The target is the putative gamma-glutamylcyclotransferase MJ1514 of Methanocaldococcus jannaschii.

Target sequence: MEYVFVYGSLRKGFWNHEPYLKNSKFIGKGKTKEKYAMYVNIIPYVVENEKISHIVGEVYEVDEKTLKRIDCLEGHPDYYRRKKVSIILDSGKEIEAWLYFYPESCGILVESGDYKDYRG

Starting antibody Fv, numbered sequentially along each chain: VH: QVQLVQSGAEVKKPGASVKVSCKGSGYDFETGILHWVRQAPGQRLEWIGEIFPVDGLERYNQKFKGRVTLTVDISASTAYMELSSLRSEDTAVYYCARKIGRLLGFSIWGQGTLVTVSS VL: DVVMTQSPLSLPVTPGEPASISCRSSQSYKGEYNYIIPNWYLQKPGQSPQLLIYGVSNRESGVPDRFSGSGSGTDFTLKISRVEAEDVGVYYCMQSTIYPYTFGQGTKVEIK

The two are predicted to dock like this:
């Protein structure tokens, strides 16, 4: 079992949530402990080496098969590359989870770090 | 170079089945998501379904559920689409295509396989 | 199923002039972010479809910058800033946001 932190189309209420995560356990909402940068061109791109905001998202407990399917969706490792990062859950608990980073900024900076704040 | 190479054209009678192969080369076959799409003469493209080669999980367009089976043979780097209970309206070119990443599009396509169903 | 509707269905063009193709979806995704995210393909005569634009506006590797995509909600556009002879074929939009994935009818672009 692994923890994955989702910040885009895999979040509850977005179009990839049900296809990939409907059978996975929701752990909690939270933000990354460290600051990164979220750029959005229709979909979000989190850039590791820019320190703008705590990224807002959700943590799910996933089995190995689910993680491999999400890797296929994200194009890991050729497009998005996942790394373990610290997440501060809304409860205050700290947990390590996989986050999918993109190497380049693409689109408009969302200074809040929350994909829900993007307005196209 | 990344390629998808499909099996040759087929002629079938109504009620028969057809199995089309799609061999991948030039990449790790377990990566990405394979899709099947068909195009009847003069018609738009139609999505049949997808399969994750990494574990064989498949999803079908409801229109074909019960008649189509998608499988993979990892050791042969080959995916298969089997369509049963063929009808004349199943006459089409059948394509396999590969989706990788959040691209949401099919970046690599097989050359297509013409399946003709005639009595 | 989401219906993708293209217009025009036939587009005769003069080389060097711009072209524009519309794609409209019958619905958007119902949820926190209300998008349909189309891709665009070109099918040249006798060939398999080839990806031009993914994720509304992103050009696939090797696609000339004369191709651009735009749009939001349910209304999307593919533009060719200067049509070349090699651009002839049938253009399709496809949505891959809501299962089943669906394609538009196609727009046949040809030299007049």
């Amino acid at each position: 079992m692994e923890y994955v932190f989702v910040y885009g189309s895999l979040r509850k209420g977005f179009w990839n949530h049900e296809p990939y995560l409907k059978n996975s356990k929701f752990i909690g909402k939270g933000k990354t402990k460290e600051k990164y940068a979220m750029y959005v061109n229709i979909i979000p791109y989190v850039v590791e080496n820019e320190k703008i905001s705590h990224i807002v998202g959700e943590v799910y407990e996933v089995d190995e098969k689910t993680l491999k399917r999400i890797d296929c969706l994200e194009g890991h490792p050729d497009y998005y590359r996942r790394k373990k990062v610290s997440i501060i859950l809304d409860s205050g608990k700290e947990i390590e989870a996989w986050l999918y980073f993109y190497p380049e900024s693409c689109g408009i900076l969302v200074e809040s770090g929350d994909y829900k704040d993007y307005r196209g | 170079q990344v390629q998808l190479v499909q099996s040759g054209a087929e002629v079938k009678k109504p009620g028969a089945s057809v199995k089309v192969s799609c061999k991948g080369s030039g990449y790790d076959f377990e990566t990405g998501i394979l899709h099947w799409v068909r195009q009847a003469p003069g018609q738009r493209l139609e999505w049949i379904g997808e399969i994750f080669p990494v574990d064989g999980l498949e999803r079908y367009n409801q229109k074909f559920k019960g008649r189509v089976t998608l499988t993979v043979d990892i050791s042969a780097s080959t995916a298969y689409m089997e369509l049963s209970s063929l009808r004349s309206e199943d006459t089409a070119v059948y394509y396999c295509a590969r989706k990788i990443g959040r691209l949401l599009g099919f970046s690599i396509w097989g050359q297509g396989t013409l399946v003709t169903v005639s009595s | 199923d989401v219906v993708m509707t293209q217009s025009p269905l036939s587009l005769p063009v003069t080389p060097g002039e711009p072209a524009s193709i519309s794609c409209r979806s019958s619905q958007s995704y119902k949820g926190e972010y209300n998008y349909i995210i189309p891709n665009w393909y070109l099918q040249k005569p006798g060939q398999s479809p080839q990806l031009l634009i993914y994720g509304v506006s992103n050009r696939e590797s090797g696609v000339p910058d004369r191709f651009s995509g735009s749009g939001s909600g349910t209304d999307f556009t593919l533009k060719i800033s200067r049509v070349e002879a090699e651009d002839v074929g049938v253009y399709y939009c496809m949505q891959s946001t809501i299962y089943p994935y669906t394609f538009g009818q196609g727009t046949k672009v040809e030299i007049k």

All structures and shifts in binding described here are computed predictions, and none has been checked by experiment.

Variant 1 applies heavy Gly32Tyr + Ile100Arg + Arg102Leu + light Tyr35Pro to the starting design, the first parent sequence. Heavy Arg102 forms a salt bridge with target Glu74 and hydrogen bonds to target Tyr7, Tyr80 and the Pro44 backbone. Heavy Gly32 and Ile100 graze the target, and light Tyr35 rests on target Ile42.

Modelled in complex, the variant is seemingly no different as a binder and is set aside. Heavy Leu102 keeps packing but loses those bonds, while heavy Tyr32 hydrogen-bonds to target Asp78. Gains may offset losses.

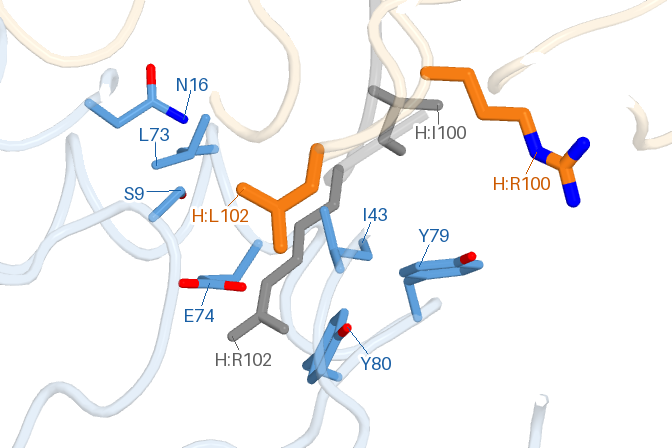
Heavy Arg102Leu + Ile100Arg, with old side chains gray, new ones orange, and target residues including Ile43, Glu74 and Tyr80 blue. Only one of the repeated predictions is pictured each time, with dashes for its possible hydrogen bonds; the discussion ignores those that don't recur across predictions.

Variant 2 is light Tyr99Arg, replacing a ring that lies against target Pro19. The change is predicted to be affinity-neutral and is not kept. Arginine only brushes that proline, but heavy Arg59 gains a hydrogen bond to its backbone, which may compensate.

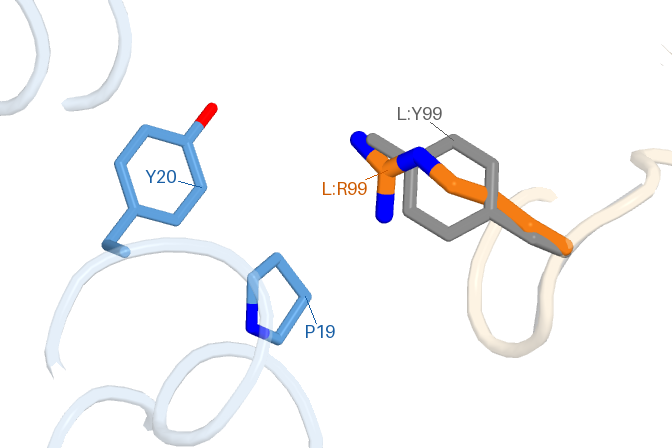
Light Tyr99Arg beside target Pro19 and Tyr20.

Variant 3 is heavy Arg102Ile + light Gly31Gln + Tyr33Phe + Ile37Asn. Besides the arginine's network, it alters CDR-L1, where light Gly31 skims target Gly13, light Tyr33 meets target Phe14, Trp15 and Tyr118, and light Ile37 spans target Trp15 and Ile42.

By prediction, it may well bind less tightly than the parent sequence, which stands. Heavy Ile102 cannot form the salt bridge, and neither light Phe33 nor Asn37 packs against target Trp15. Either loss could contribute.

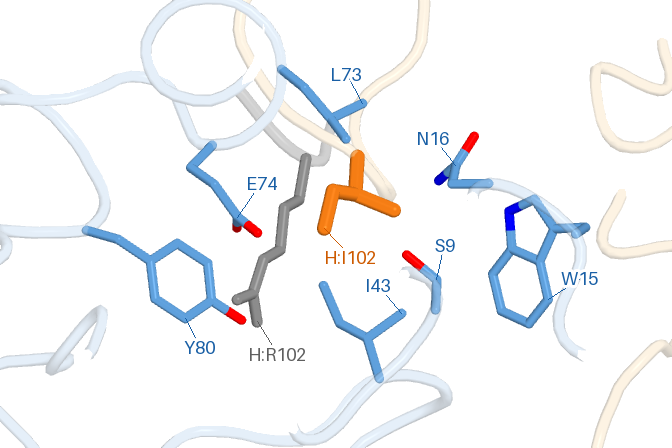
Heavy Arg102Ile among target Ile43, Leu73, Glu74 and Tyr80.

Variant 4 is heavy Phe52Trp + light Tyr33Met + Ile37Val + Gly55Trp. Heavy Phe52, in CDR-H2, contacts target Tyr20, Arg69 and Cys72. Light Tyr33 and Ile37 share target Trp15, and light Gly55 just reaches target Ile42.

The combination is predicted to be highly detrimental to binding and is discarded. No reliable complex emerges, so contacts cannot explain the result, though two added tryptophans could crowd the interface.

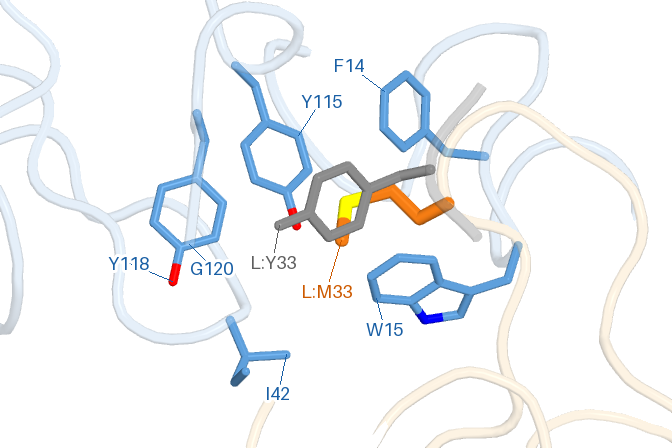
Light Tyr33Met with target Phe14, Trp15 and Tyr118.

Variant 5 is heavy Thr31Asn + Val54Phe + Leu103Gly + light Glu32Ile. Heavy Thr31 has no stable contact, heavy Val54 touches target Lys68 and Cys72, and heavy Leu103 touches target Tyr79. Light Glu32 lies against target Gly13, Phe14 and Lys116.

The modelled variant is seemingly a slightly stronger binder and becomes the parent sequence. Heavy Phe54 extends to target Lys65 and Arg69, heavy Glu30 gains a salt bridge to target Lys68, and light Ile32 retains a backbone hydrogen bond to target Gly13. Lysine and arginine have long hydrocarbon stems on which a ring can rest, perhaps outweighing the contact lost at heavy Gly103, but no single change can be credited.

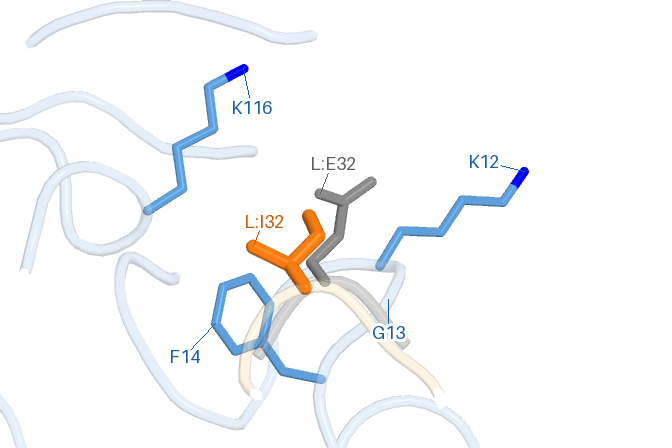
Light Glu32Ile near target Gly13, Phe14 and Lys116.

Variant 6 is heavy Gly32Phe + Phe54Gln + light Ile32Val + Asn58Gln. Heavy Gly32 grazes target Cys72, on the helix that heavy Phe54 covers. Light Ile32 touches target Phe14 and Lys116, and light Asn58 hydrogen-bonds to target Asn41.

The set is computed to be affinity-neutral and is dropped. Heavy Gln54 contacts only target Lys68, but heavy Phe32 reaches target Asp78, and light Gln58 bonds to target Tyr45 and the Asn41 backbone. The exchange appears even.

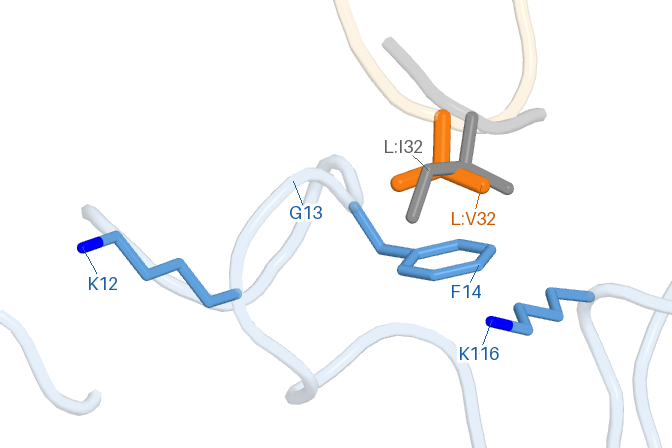
Light Ile32Val near target Gly13, Phe14 and Lys116.

Variant 7 is light Tyr33Met. The tyrosine sits against an aromatic cluster of target Phe14, Trp15, Tyr115 and Tyr118.

Taken alone, this change may well tighten predicted binding, and it enters the parent sequence. Methionine keeps only target Phe14 and Trp15, so the contacts do not explain the gain. A flexible side chain may simply fit more easily in this version of the loop. The same change was present in variant 4, showing how a combination can conceal a useful member.

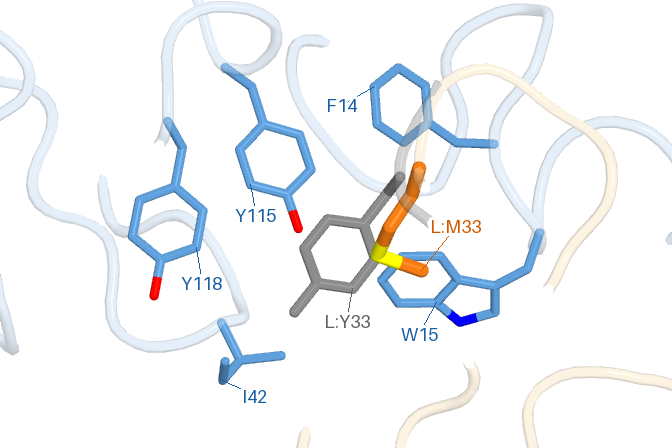
Light Tyr33Met with target Phe14, Trp15, Tyr115 and Tyr118.

Variant 8 is heavy Glu30Thr, at a CDR-H1 position that now only skims target Cys72. The prediction is that it is likely neutral for binding, and glutamate stays. Threonine makes glancing contact with target Lys68 and Cys72, suggesting that this position contributes little.

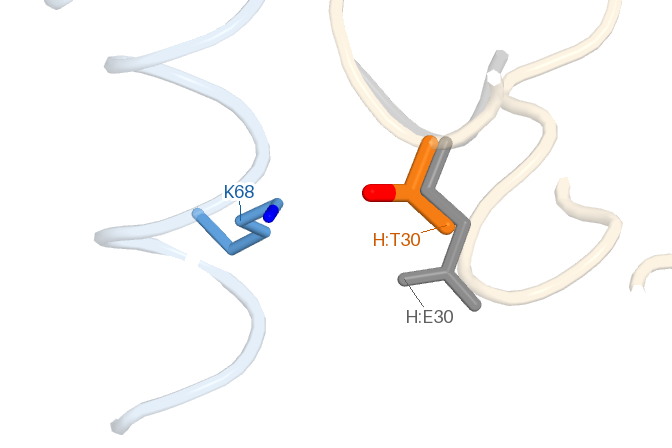
Heavy Glu30Thr beside target Lys68.

Variant 9 is heavy Glu30Thr + Leu104Gly + light Met33Tyr + Tyr35Pro. Heavy Glu30 is peripheral, whereas heavy Leu104 contacts target Ile43, light Met33 target Phe14 and Trp15, and light Tyr35 target Ile42.

In the modelled complex it is seemingly a weaker binder, and the parent sequence stands. Heavy Thr30 hydrogen-bonds to target Lys68, but heavy Gly104 holds no contact and light Tyr29 loses its bond to the target Phe14 backbone. Since heavy Glu30Thr was neutral alone, the cost probably involves the other changes, perhaps through a loosened CDR-H3.

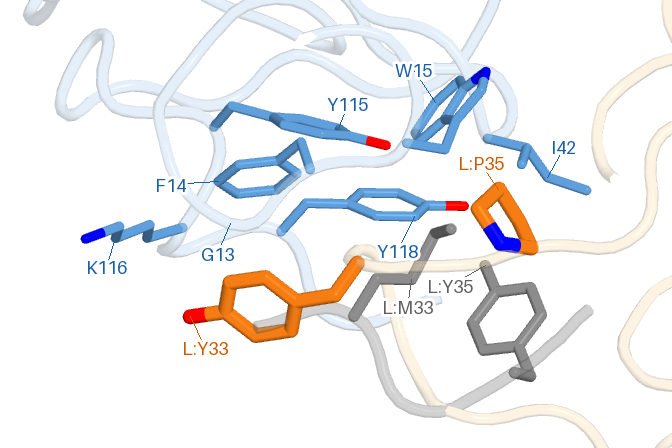
Light Met33Tyr + Tyr35Pro with target Phe14, Trp15 and Ile42.

Variant 10 is heavy Asn31Arg + Phe54Val + Arg102Leu + light Tyr29Leu. Heavy Asn31 lies loosely near target Pro77, heavy Phe54 covers the helix, and heavy Arg102 pairs with target Glu74. Light Tyr29 bonds to the backbone of target Phe14 and Trp15.

The set is predicted to be affinity-reducing and is rejected. Heavy Arg31 gains a salt bridge to target Asp78, but the polar bonds of heavy Arg102 and light Tyr29 vanish, as does the bridge from heavy Asp55 to target Arg69. A new charge pair at the rim apparently cannot repay these losses.

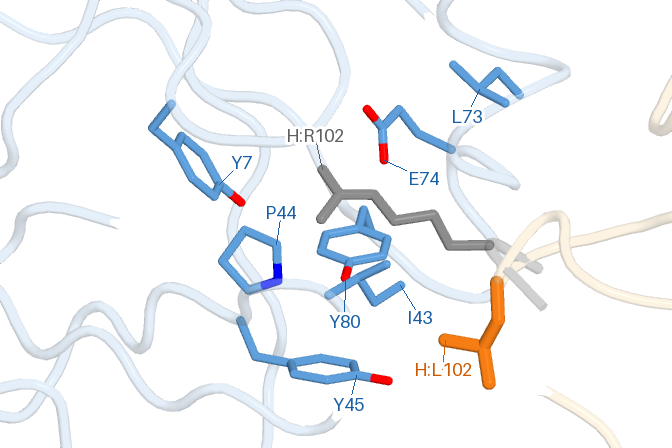
Heavy Arg102Leu among target Tyr7, Ile43, Tyr45 and Glu74.

Variant 11 is heavy Gly101Tyr + light Tyr35Val + Ile37Met + Ser57His. Heavy Gly101 brushes the region around target Glu74, light Tyr35 and Ile37 share target Ile42, and light Ser57 grazes target Asn41.

As modelled, it may well bind as tightly as the parent sequence, which is retained. Heavy Tyr101 and light Val35 find no lasting partner, while light Met37 preserves its predecessor's packing. Light His57 bonds to target Asn41 and touches target Ile42, possibly making up the difference.

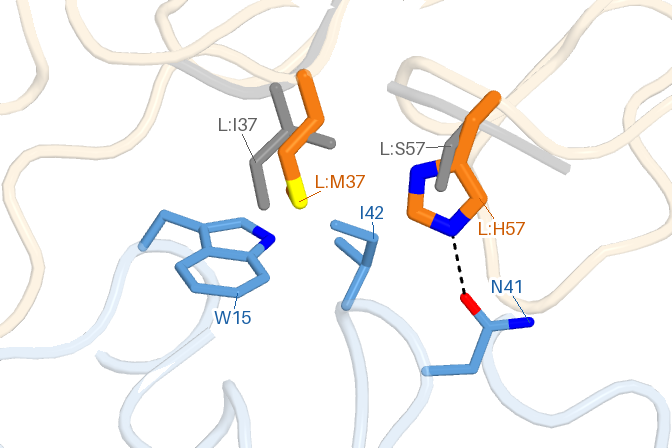
Light Ile37Met + Ser57His with target Trp15, Asn41 and Ile42.

Variant 12 is heavy Ile100Leu + Arg102His + light Ile32Arg + Met33Tyr. Heavy Ile100 rests on target Tyr79, beside the heavy Arg102 network. Light Ile32 bonds to the target Gly13 backbone and shares target Phe14 with light Met33.

These changes are predicted to be detrimental to binding and are not kept. Heavy His102 touches only target Ile43, light Arg32 shifts close to target Arg119, and light Tyr29 loses its hydrogen bonds. Lost bonds and repulsion between like charges are both plausible causes.

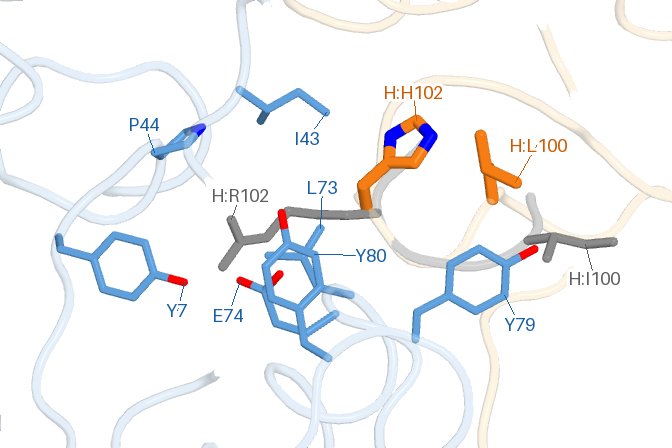
Heavy Arg102His + Ile100Leu with target Ile43, Glu74 and Tyr79.

Variant 13 is heavy Gly32Phe + Phe52Tyr + Ile100Phe + light Gly55Trp. Both glycines make marginal contact, heavy Phe52 meets target Tyr20, Arg69 and Cys72, and heavy Ile100 meets target Tyr79.

Modelled with the target, it is seemingly a far weaker binder and is discarded. Yet heavy Tyr52 adds a hydrogen bond to target Tyr20, and light Trp55 packs against target Ile42 and Ile43. Heavy Asp28 does approach the like-charged target Asp78. Variant 4 also enlarged heavy Phe52 and light Gly55, suggesting that at least one site tolerates bulk poorly.

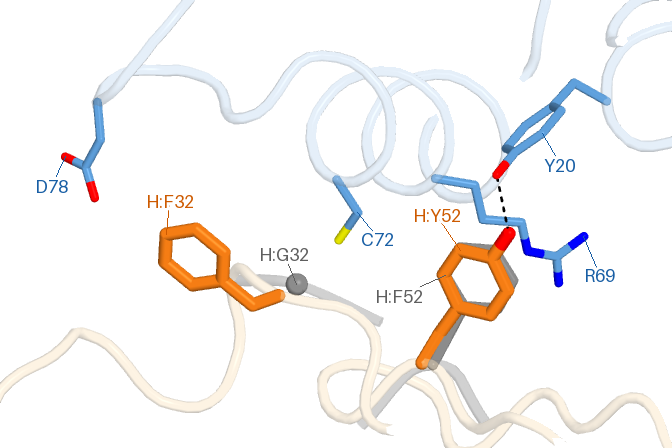
Heavy Phe52Tyr + Gly32Phe with target Tyr20, Arg69, Cys72 and Asp78.

Variant 14 is heavy Gly32Tyr + Phe54Val + Ile100Arg + Arg102Ile. The first two original residues adjoin target Cys72, the isoleucine touches target Tyr79, and the arginine pairs with target Glu74.

The computed verdict is affinity-neutral, leaving the parent sequence unchanged. Heavy Ile102 settles among target Tyr45, Tyr79, Tyr80 and Tyr102, and heavy Tyr32 bonds to target Asp78. As in variant 1, that bond or the relocated positive charge may cushion the loss of heavy Arg102.

Variant 15 isolates heavy Ile100Arg, whose isoleucine lies on target Tyr79. Taken alone, it may well match the parent sequence in predicted affinity, and it is not adopted. Arginine keeps that packing and adds a hydrogen bond to the same tyrosine, but contacts lost elsewhere with target Ile42 and Ile43 may cancel the benefit.

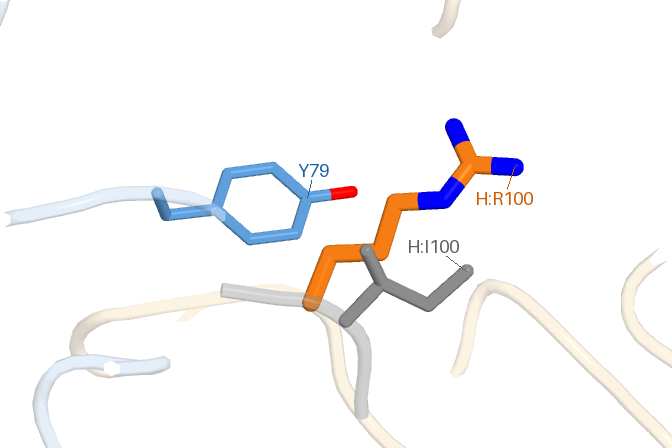
Heavy Ile100Arg beside target Tyr79.

Variant 16 is heavy Gly32Val + Phe54Lys + Arg59Val + Arg102Trp. Heavy Gly32 and Arg59 graze target Cys72 and Pro19 respectively, heavy Phe54 covers the helix, and heavy Arg102 holds its polar network.

The set is expected to be severely detrimental to binding and is rejected. The complex cannot be placed with confidence, so explanations are conjectural: lysine would face a positively charged helix, and tryptophan may be too broad for the arginine's site.

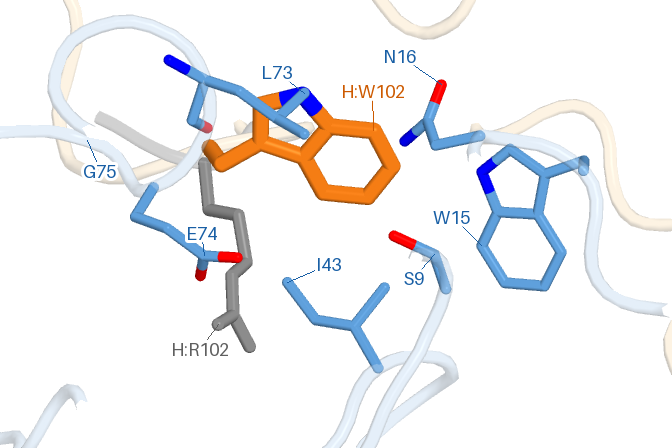
Heavy Arg102Trp with target Trp15, Ile43, Leu73 and Glu74.

Variant 17 is heavy Phe54Gly + Leu57Glu + Arg59Phe + light Tyr99Ile. Heavy Phe54 and Leu57 share target Arg69, while heavy Arg59 and light Tyr99 adjoin target Pro19.

In the model it is seemingly a much weaker binder, and it is dropped. Heavy Gly54 and light Ile99 disengage, and heavy Ile33 and Phe52 lose target Cys72. Heavy Glu57 bridges to target Arg69, but heavy Asp55 ceases to. Even with heavy Asp28 now pairing with target Lys68, charge pairs appear unable to replace packing on this helix.

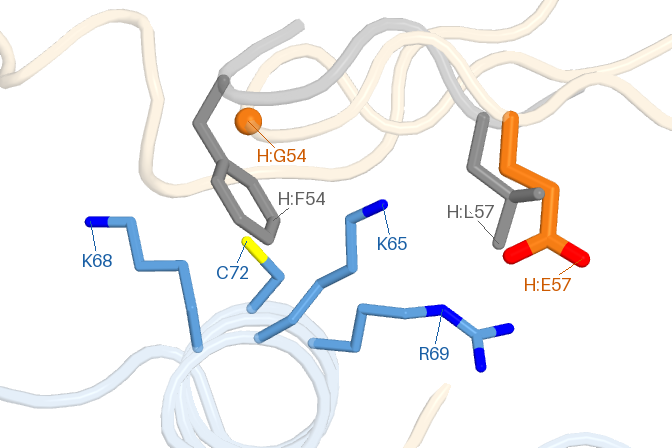
Heavy Phe54Gly + Leu57Glu with target Lys65, Lys68, Arg69 and Cys72.

Variant 18 is heavy Lys99Phe + Ile100Arg + Arg102Ile + light Met33Tyr. Heavy Lys99 has no stable partner, heavy Ile100 touches target Tyr79, heavy Arg102 pairs with target Glu74, and light Met33 touches target Phe14 and Trp15.

The set is predicted to be affinity-enhancing and gives the new parent sequence. Heavy Phe99 and Ile102 both pack against target Leu73, and the isoleucine also reaches target Trp15 and Ile43. Light Tyr33 hydrogen-bonds to target Arg119 and the Lys116 backbone. A hydrophobic cluster plausibly replaces the polar network, sparing the cost of stripping water from charged groups. Only heavy Phe99 is previously untried, but its effect is not isolated.

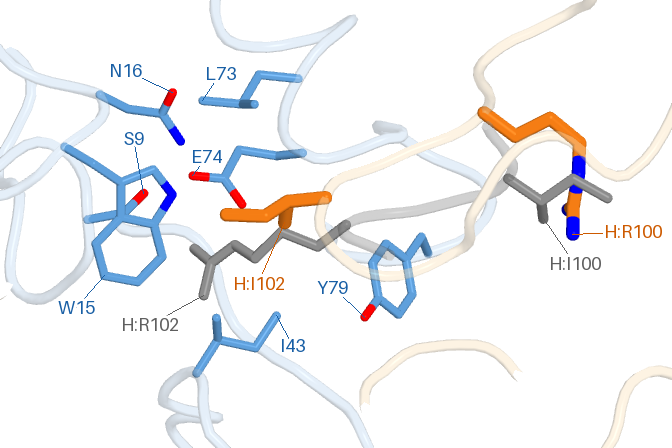
Heavy Arg102Ile + Ile100Arg with target Trp15, Ile43, Leu73 and Tyr79.

Variant 19 is heavy Phe54Val + light Gly31Asp + Tyr33Lys + Tyr35Pro. Heavy Phe54 covers the helix and light Gly31 skims target Gly13. Light Tyr33 bonds to target Lys116 and Arg119, and light Tyr35 now meets target Trp15, Tyr115 and Tyr118.

By computation it may well bind as tightly as the parent sequence, which stays. Heavy Val54 keeps only target Lys68. Light Lys33 and Pro35 still cover target Phe14 and Trp15, and light Ile32 takes over target Tyr115 and Tyr118, suggesting that CDR-L1 can redistribute its contacts.

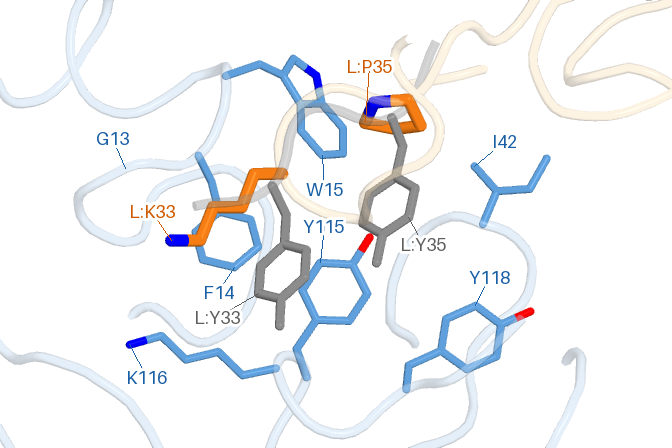
Light Tyr33Lys + Tyr35Pro with target Phe14, Trp15, Ile42 and Tyr118.

The best design overall is variant 18, predicted to bind far better than the start. It carries heavy Thr31Asn + Val54Phe + Lys99Phe + Ile100Arg + Arg102Ile + Leu103Gly + light Glu32Ile.

Final sequence: VH: QVQLVQSGAEVKKPGASVKVSCKGSGYDFENGILHWVRQAPGQRLEWIGEIFPFDGLERYNQKFKGRVTLTVDISASTAYMELSSLRSEDTAVYYCARFRGIGLGFSIWGQGTLVTVSS VL: DVVMTQSPLSLPVTPGEPASISCRSSQSYKGIYNYIIPNWYLQKPGQSPQLLIYGVSNRESGVPDRFSGSGSGTDFTLKISRVEAEDVGVYYCMQSTIYPYTFGQGTKVEIK

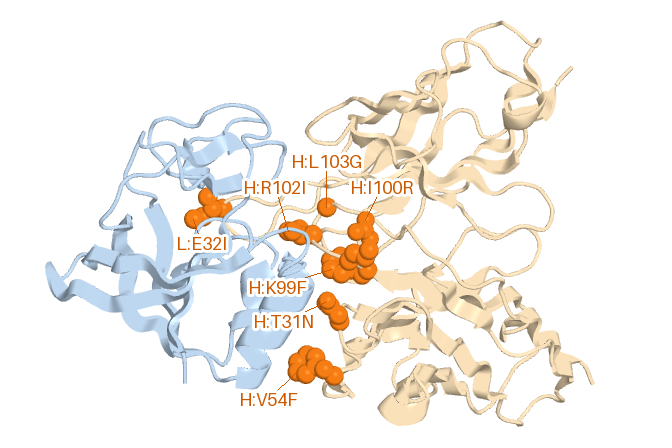
The final complex, with the target pale blue, the binder pale orange and side chains that differ from the start as orange spheres.

The predictions favor a binder that covers three patches. On the target helix from Lys65 to Cys72, they favor phenylalanine at heavy 52 and 54, supported by heavy Leu57 and the acidic Asp55, although valine or glutamine at heavy 54 is tolerated in some combinations. Around target Ile43 and Leu73, they favor hydrophobic heavy Phe99 and Ile102 alongside Arg100; replacing heavy Arg102 avoids a predicted loss only in variants that also carry heavy Ile100Arg. Around target Phe14, Trp15 and Ile42, they favor largely aromatic or aliphatic side chains at light 32, 33, 35 and 37, with the choice depending on the rest of the design.

The features to avoid are inferred from combined changes: enlarging heavy Phe52 together with light Gly55, putting glycine or lysine at heavy 54 while removing heavy Arg59, and bringing like charges close to target Asp78 or Arg119.